The target was a DUF7053 domain-containing protein from Hypocreales.

Target sequence: MSSWLNTTATLQNVTTLPAGISIAKALEVIQNHNLHMQCDPHMVKYESIPRPSKVETPTIPANSGLVAVGEPEYYCVTDKVHTLPAGLWDSNVESTNEFVNLEKGVFVRLYSPLNVVMETVWTVRENGNGGIELVEDVLIKASRLLVGTVKNMCSTNWTTFHGKIVNLMKEGSSSSS

Starting minibinder sequence: KEITITLYLRNDDDDDDDMLMRQTFTVDDDGNVSFAVALLLAAARDNGISPENVRIVVRVRPQ

Backbone model:
Amino acid sequence: MSSWLNTTATLQNVTTLPAGISIAKALEVIQNHNLHMQCDPHMVKYESIPRPSKVETPTIPANSGLVAVGEPEYYCVTDKVHTLPAGLWDSNVESTNEFVNLEKGVFVRLYSPLNVVMETVWTVRENGNGGIELVEDVLIKASRLLVGTVKNMCSTNWTTFHGKIVNLMKEGSSSSS
Amino acid sequence: KEITITLYLRNDDDDDDDMLMRQTFTVDDDGNVSFAVALLLAAARDNGISPENVRIVVRVRPQ
């Protein structure tokens, strides 16, 4: 009867930052919404929008004591998605993105077709070895039909995104602007 | 105009297909329609649903 009801899946992507990048610089980069969105290799364009009437009230995950430090900002983001191998069929997909800066990171909620919702918490933290990590925690809310496929898509494309973010952190640490 | 995507799965025990999923889009969402179809096909494959048991219907209706 209801075997295809919505469910959740989670994943975590972690990148160790190169030496010389401070926590403050890392936060500056990920909390700059323009820079953050520009690092998505699929992003074609975005525009600021008013809060859509159908989005839920922002909910920051209470685990680990994350604290919002800004108001939610909303964007209509257009991504180019390759729906067939070798770029045989490309689609421009519009999604609503919600960004909320946090004391130690940024919360991003994405609304996409077929009622897929992804809630991502980006944080910067010290690890047990004295290094600094960029941590991306993703919660996927989708139909049981879709959730595994969406999780696989998230798991295969994150390294380019993290790599671009780290490059911006490195550029800002050694040069102006 | 409205664009409706419906995913049907062939029922093992009769000739009627079960509707698994449906979403309606506006005309401005044509890239989203294409993505939704691709996602449904990938999801059917990932769930081990044989292609002969899958039917995706796209309908366009005037407003």
């Amino acid at each position: 009867m209801s075997s295809w009801l919505n469910t959740t899946a989670t994943l975590q992507n972690v990148t160790t930052l190169p030496a010389g990048i401070s926590i403050a610089k890392a936060l500056e980069v990920i909390q700059n919404h323009n820079l953050h969105m520009q690092c998505d290799p699929h992003m074609v364009k975005y525009e600021s929008i008013p809060r859509p009437s159908k989005v839920e009230t922002p909910t920051i995950p209470a685990n680990s004591g994350l604290v919002a430090v800004g108001e939610p900002e909303y964007y209509c983001v257009t991504d180019k998605v390759h729906t067939l191998p070798a770029g045989l069929w490309d689609s421009n997909v519009e999604s609503t993105n919600e960004f909320v800066n946090l004391e130690k990171g940024v919360f991003v909620r994405l609304y996409s077709p077929l009622n897929v919702v992804m809630e991502t918490v980006w944080t910067v933290r010290e690890n047990g070895n004295g290094g600094i990590e960029l941590v991306e925690d993703v919660l996927i809310k989708a139909s049981r039909l879709l959730v595994g496929t969406v999780k696989n898509m998230c798991s295969t494309n994150w390294t380019t995104f993290h790599g671009k973010i780290v490059n911006l952190m490195k550029e800002g640490s050694s040069s102006s602007s | 105009k409205e664009i409706t995507i419906t995913l049907y799965l062939r029922n093992d025990d009769d000739d009627d297909d079960d509707m698994l999923m449906r979403q309606t889009f506006t005309v401005d969402d044509d890239g989203n329609v294409s993505f939704a179809v691709a996602l449904l096909l990938a999801a059917a494959r990932d769930n081990g649903i044989s292609p002969e048991n899958v039917r995706i219907v796209v309908r366009v209706r005037p407003q």

Nothing was measured in a lab: every structure and outcome was a computed prediction.

## Design 1

For the binder in complex with the target, A36F with A43I was predicted to be a strongly affinity-reducing change. Both alanines sat in the binder's helix, A36 against target L114 and A43 against target L145 and L146. With the larger side chains, the binder could not be placed reliably, suggesting little spare room at one or both sites. The starting design remained the incumbent, the best so far.

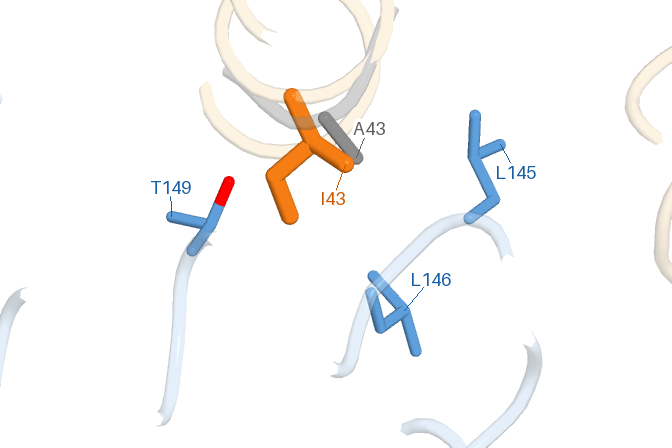
A43I near target L145, L146 and T149, with the old side chain gray, the new one orange and target residues blue. In every panel, a dashed line is a polar contact in that particular model; the discussion ignores those that don't recur across predictions.

## Design 2

Next came D46V and I49Y: predicted binding worsened. Binder D46, in the helix, had hydrogen-bonded to target T149, which valine, lacking a polar group, only grazed. In a binder loop, I49 had brushed target L145, whereas tyrosine found no lasting partner. The binder shifted, and its Q23 lost hold of target L114.

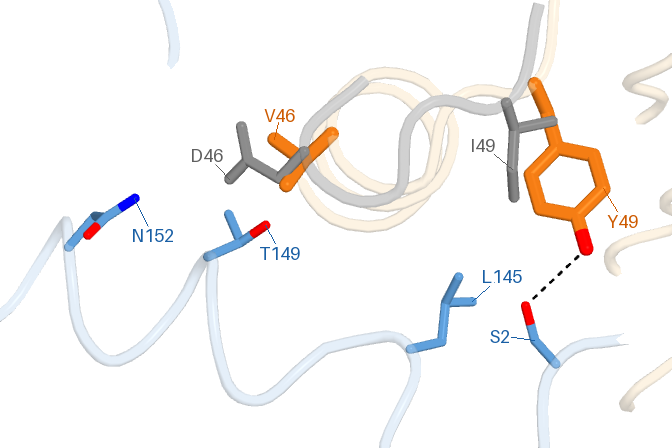
D46V and I49Y with target L145, T149 and N152.

## Design 3

Due to M21Y and Q23H, the modelled interaction was reinforced. On the binder's second strand, M21 had rested against target L114 and L146. Tyrosine kept those contacts, reached target S143 and L145, and hydrogen-bonded to the L114 backbone. Histidine gave up Q23's bond to that backbone but lay against target L114 and N115. Tyrosine's combination of ring and hydroxyl may have suited this patch, though neither swap was tested alone. Both entered the new incumbent.

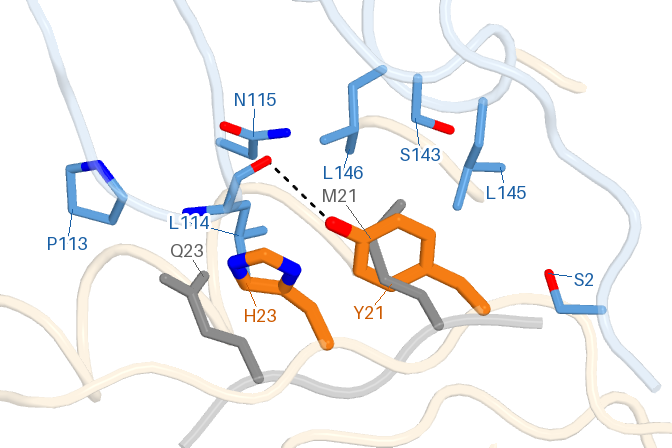
M21Y and Q23H with target L114, N115, S143, L145 and L146.

## Design 4

Predicted binding by the V37I and L39A variant trailed that of the incumbent. In the binder's helix, V37 had touched target W89, while isoleucine made no consistent contact. Binder L39 had nestled against target L114 and L146, which alanine scarcely reached. Poorer burial of these hydrophobic side chains was a plausible cost.

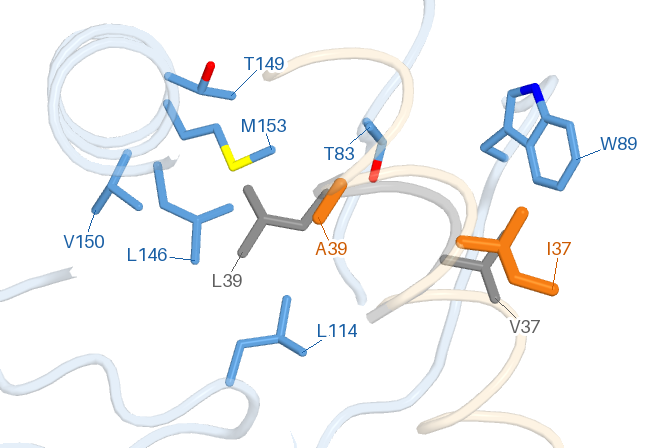
L39A and V37I with target W89, L114 and L146.

## Design 5

Y21D with S34E was computed to be an affinity-enhancing change. Aspartate surrendered much of tyrosine's reach from the strand, but stayed against target L145 and hydrogen-bonded to target S143. In the helix, S34 had hydrogen-bonded to target W89 and S91; glutamate kept the S91 bond and lay against W89.

Binder H23 now supplied the bond to the target's L114 backbone, and the backbone of binder T24 bonded to target N115. Carboxylates pair well with serine hydroxyls, and the strand may have seated better, but the swaps' contributions could not be separated. This design, carrying D21, H23 and E34, became the incumbent.

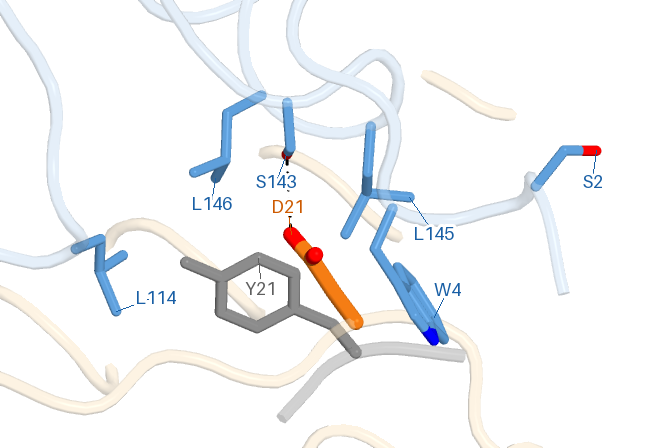
Y21D with target L114, S143, L145 and L146.

## Design 6

With D14P and M19I, predicted binding worsened. Binder loop position 14 had no lasting target contact as either residue. On the strand, M19 had leaned on target W4, and isoleucine lost that contact, perhaps lacking methionine's flexible reach. The hydrogen bonds from binder D21 to target S143 and from binder H23 to target L114 also disappeared.

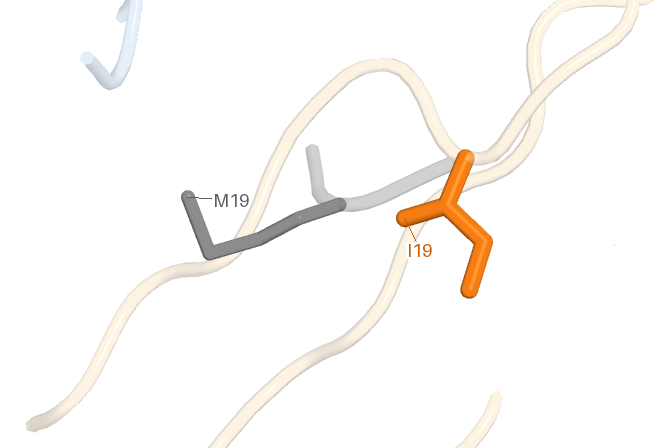
M19I, with the old binder laid onto the new pose and no target residue near enough to draw.

## Design 7

Due to A36S and N47H, the modelled interaction was severely undermined. Histidine preserved both of binder N47's interactions with target L145, including the backbone hydrogen bond. Serine, however, only skimmed target S91, V93 and L114, where A36 had sat firmly against L114, and the binder moved. A hydroxyl may have been unwelcome beside that leucine, although N47H could also have contributed.

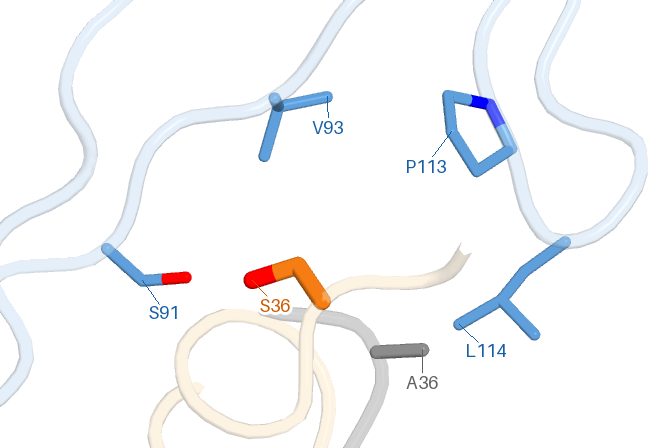
A36S with target S91, V93, P113 and L114.

## Design 8

Computed binding by the D21G and G31E variant fell behind the incumbent's. Glycine removed binder D21's contacts with target S143 and L145. In the helix, G31 had lightly touched target S91, N92 and V93, and glutamate brought a negative charge close to target E94. Repulsion, the lost hydrogen bond or both could explain why the binder shifted.

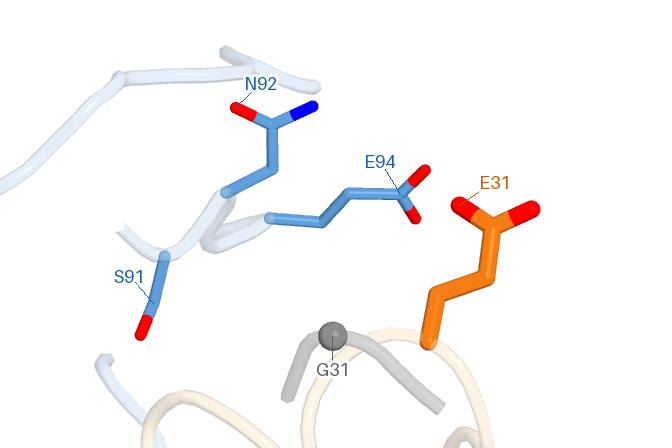
G31E with target S91, N92 and E94.

## Design 9

A36R with L40A was predicted to reduce affinity sharply. Both helix residues had pressed against target L114, and the variant yielded no trustworthy arrangement of the complex. Arginine probably introduced too much bulk and charge beside that leucine, while alanine offered less hydrophobic surface to cover it.

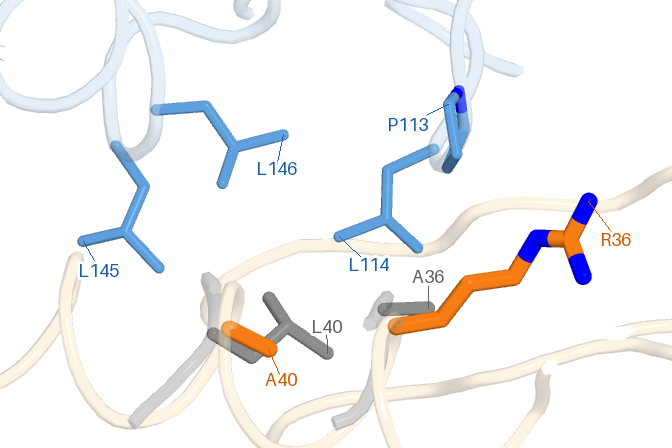
A36R and L40A with target P113, L114, L145 and L146.

## Design 10

For E34S and L40D, predicted binding worsened greatly. Binder E34 had engaged target W89 and S91, and binder L40 had met target L114; afterwards, the binder's placement was uncertain. Earlier incumbents had tolerated serine at 34, so a charge beside L114 was the likelier problem, though it was not isolated.

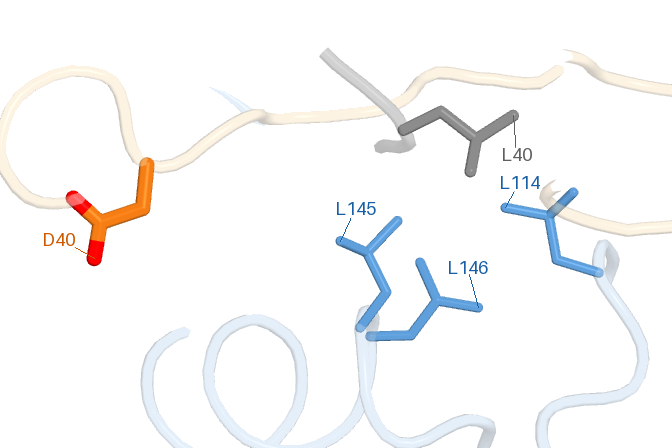
L40D, laid onto the earlier design's pose, with target L114, L145 and L146.

## Design 11

Due to L20I and L40I, the modelled interaction was weakened. Binder strand position 20 went from no regular contact to brushing target L5 and L145. Helix position 40 traded target L114 for L145, and binder L39 lost target L146. Isoleucine is as large as leucine but branches closer to the backbone, so shape may have mattered as well as hydrophobicity.

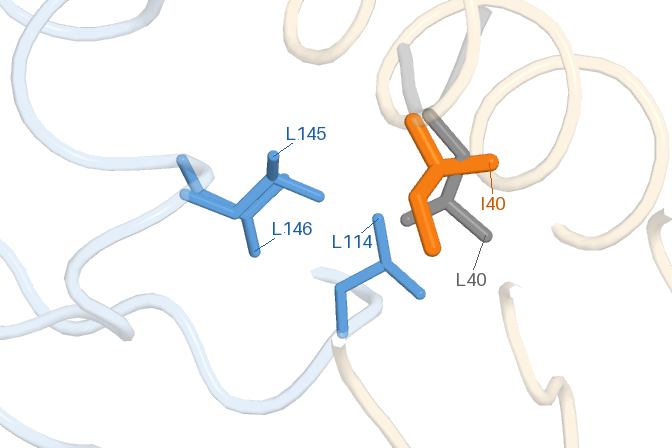
L40I with target L114, L145 and L146.

## Design 12

Predicted binding by the M19N and F35H variant trailed the incumbent's. Asparagine lost binder M19's contact with target W4. In the helix, F35 had fitted among target V81, V93, P113 and M153, and histidine kept all but M153. The binder shifted and lost its strand's bonds to target S143 and L114. The smaller, more polar ring probably suited this hydrophobic patch less well.

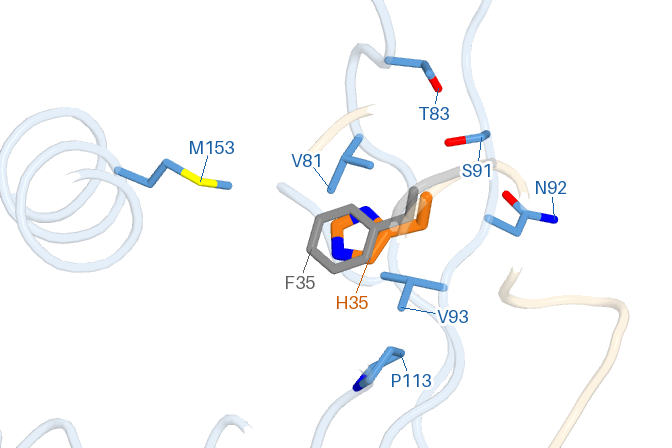
F35H with target V81, V93, P113 and M153.

## Design 13

M19I with D21N was computed to be an affinity-reducing change. Isoleucine again lost target W4, while asparagine left target S143 and L145 and merely grazed target S2. The binder moved, separating its H23 from target L114 and L146. A neutral amide may have been a poorer partner for S143, but M19I had already appeared in a losing pair.

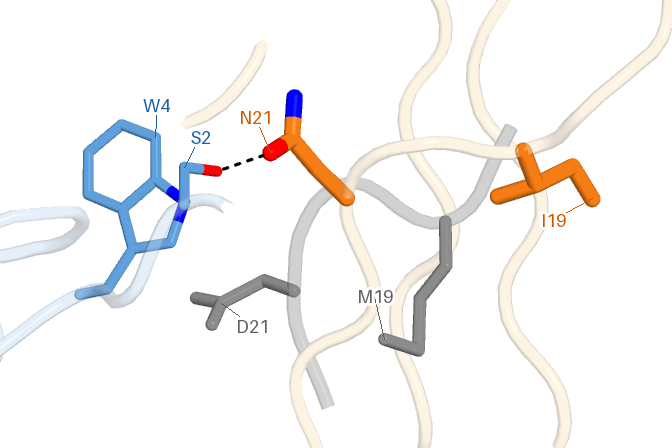
D21N and M19I near target S2 and W4, with the old binder laid onto the new pose.

## Design 14

With A38I and A43H, predicted binding deteriorated steeply. In the binder's helix, A38 had no persistent partner, whereas A43 sat against target L145 and L146. No dependable complex emerged. As with A43I, crowding against those leucines was a reasonable inference, although each time another alanine had also been enlarged.

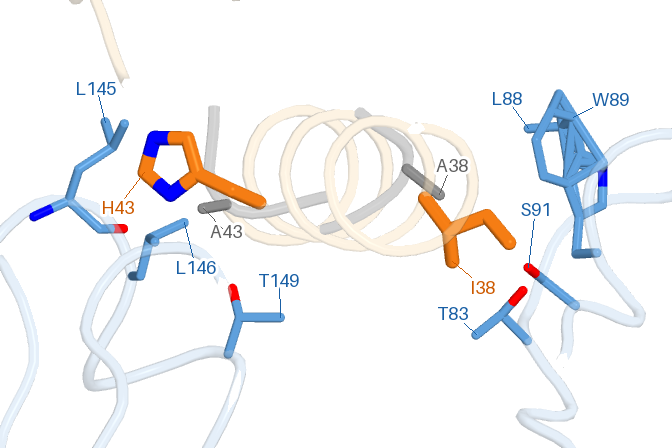
A43H and A38I with target T83, W89, L145 and L146.

## Design 15

Due to R22F and A38G, the modelled interaction was undermined. Binder strand residue R22 had brushed target W4, which phenylalanine did not, and glycine at 38 gained faint contact with target T83 and W89. The binder shifted, losing its bonds to target S143 and L114. The small local changes did not explain this, though glycine can destabilize a helix.

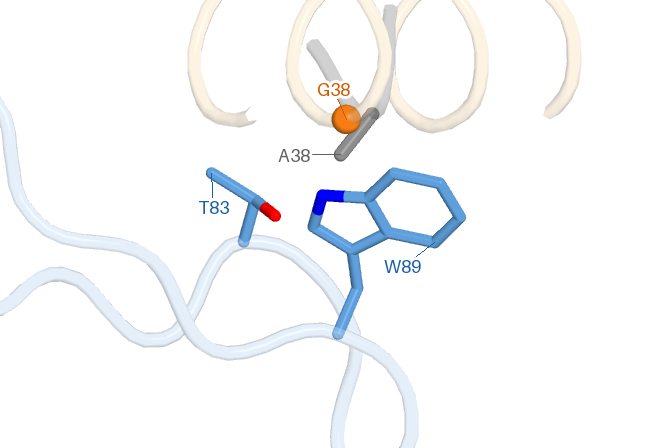
A38G with target T83 and W89.

## Design 16

Predicted binding by the E34G and L40I variant fell far short of the incumbent's. Glycine lost binder E34's contact with target W89 and its bond to target S91. Isoleucine at 40 kept target L114 this time, yet the binder moved and its D21 and H23 bonds broke. The heavier loss than in design 11, which shared L40I, hinted that E34 helped position the helix.

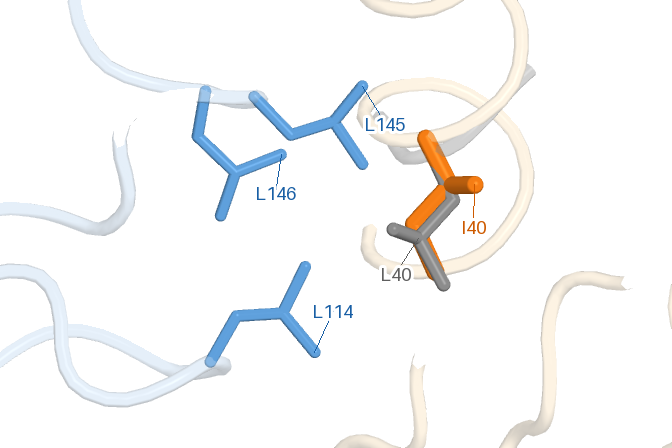
L40I beside target L114, L145 and L146.

## Design 17

R22Y with F35S was predicted to be strongly affinity-reducing. Tyrosine lost binder R22's light touch on target W4. Serine kept F35's contacts with target V93 and P113 and hydrogen-bonded to the target's E94 backbone, but lost V81 and M153 as the binder shifted. The new bond apparently could not replace a buried aromatic ring.

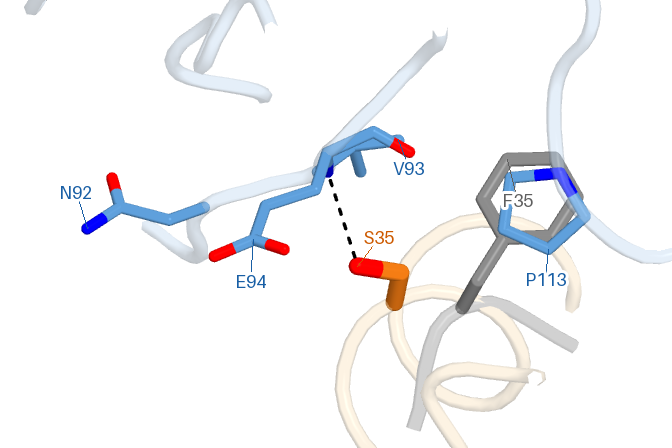
F35S near target V93, E94 and P113, with the old binder laid onto the new pose.

## Design 18

For L20Q and D46N, computed binding worsened markedly. Binder position 20 still had no stable partner, and asparagine retained D46's hydrogen bond to target T149. Farther away, binder D21 and H23 lost their bonds to target S143 and L114. Contacts at the swapped positions did not explain so large a decline.

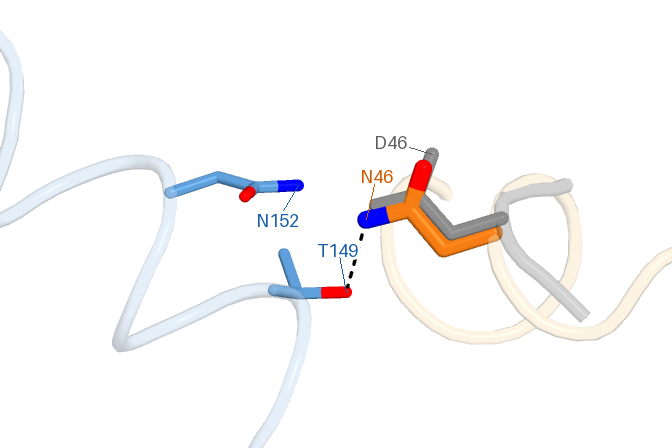
D46N with target T149 and N152.

## Design 19

Due to R22Y and E34F, the modelled interaction was weakened. Phenylalanine stayed against target W89 but could not make E34's bond to target S91. Binder position 22 went from grazing target W4 to bonding with it through the backbone, and binder L7, L9 and D21 also engaged W4. These gains seemingly did not offset the lost bonds, which included those to target S143 and L114.

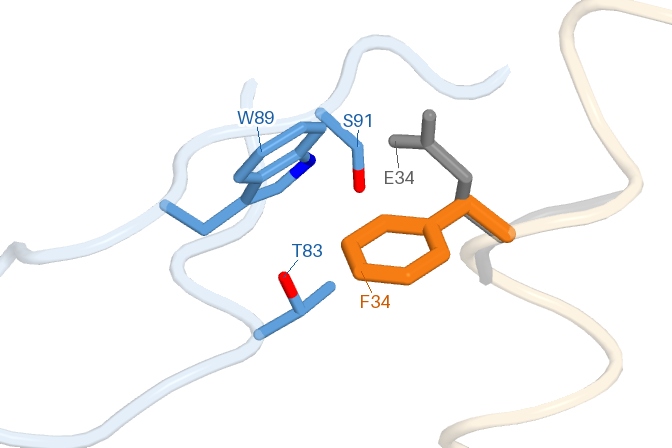
E34F with target T83, W89 and S91.

## The best design

Design 5 was the overall best, with far better predicted binding than the start. It carried M21D, Q23H and S34E.

Final sequence: KEITITLYLRNDDDDDDDMLDRHTFTVDDDGNVEFAVALLLAAARDNGISPENVRIVVRVRPQ

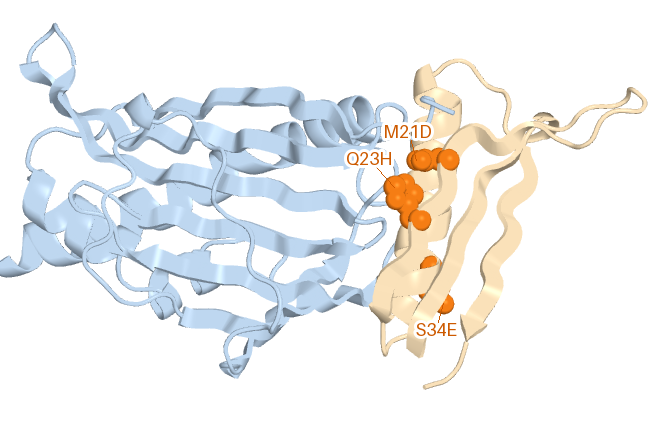
The whole final complex, with the target pale blue, the binder pale orange and side chains that differ from the start as orange spheres.

## What the target wanted

The predictions favored a helix fitted closely to target L114, L145 and L146, with alanines at binder positions 36 and 43 and leucines at 39 and 40. They preferred phenylalanine at 35 against target V81, V93, P113 and M153. Around this hydrophobic center, binder E34, D46 and N47 supplied hydrogen bonds to target S91, T149 and the L145 backbone, respectively.

On the binder's strand, they favored M19 against target W4, D21 bonded to target S143 and H23 bonded to the target's L114 backbone. Those bonds often vanished in losing designs, even after distant swaps.

Because swaps came in pairs, these preferences remained inferences. The predictions argued against bulk at binder positions 36 and 43, polarity at 36 and 40, smaller side chains at 35, 39 and 40, isoleucine at 40, replacing D46, and added negative charge near target E94.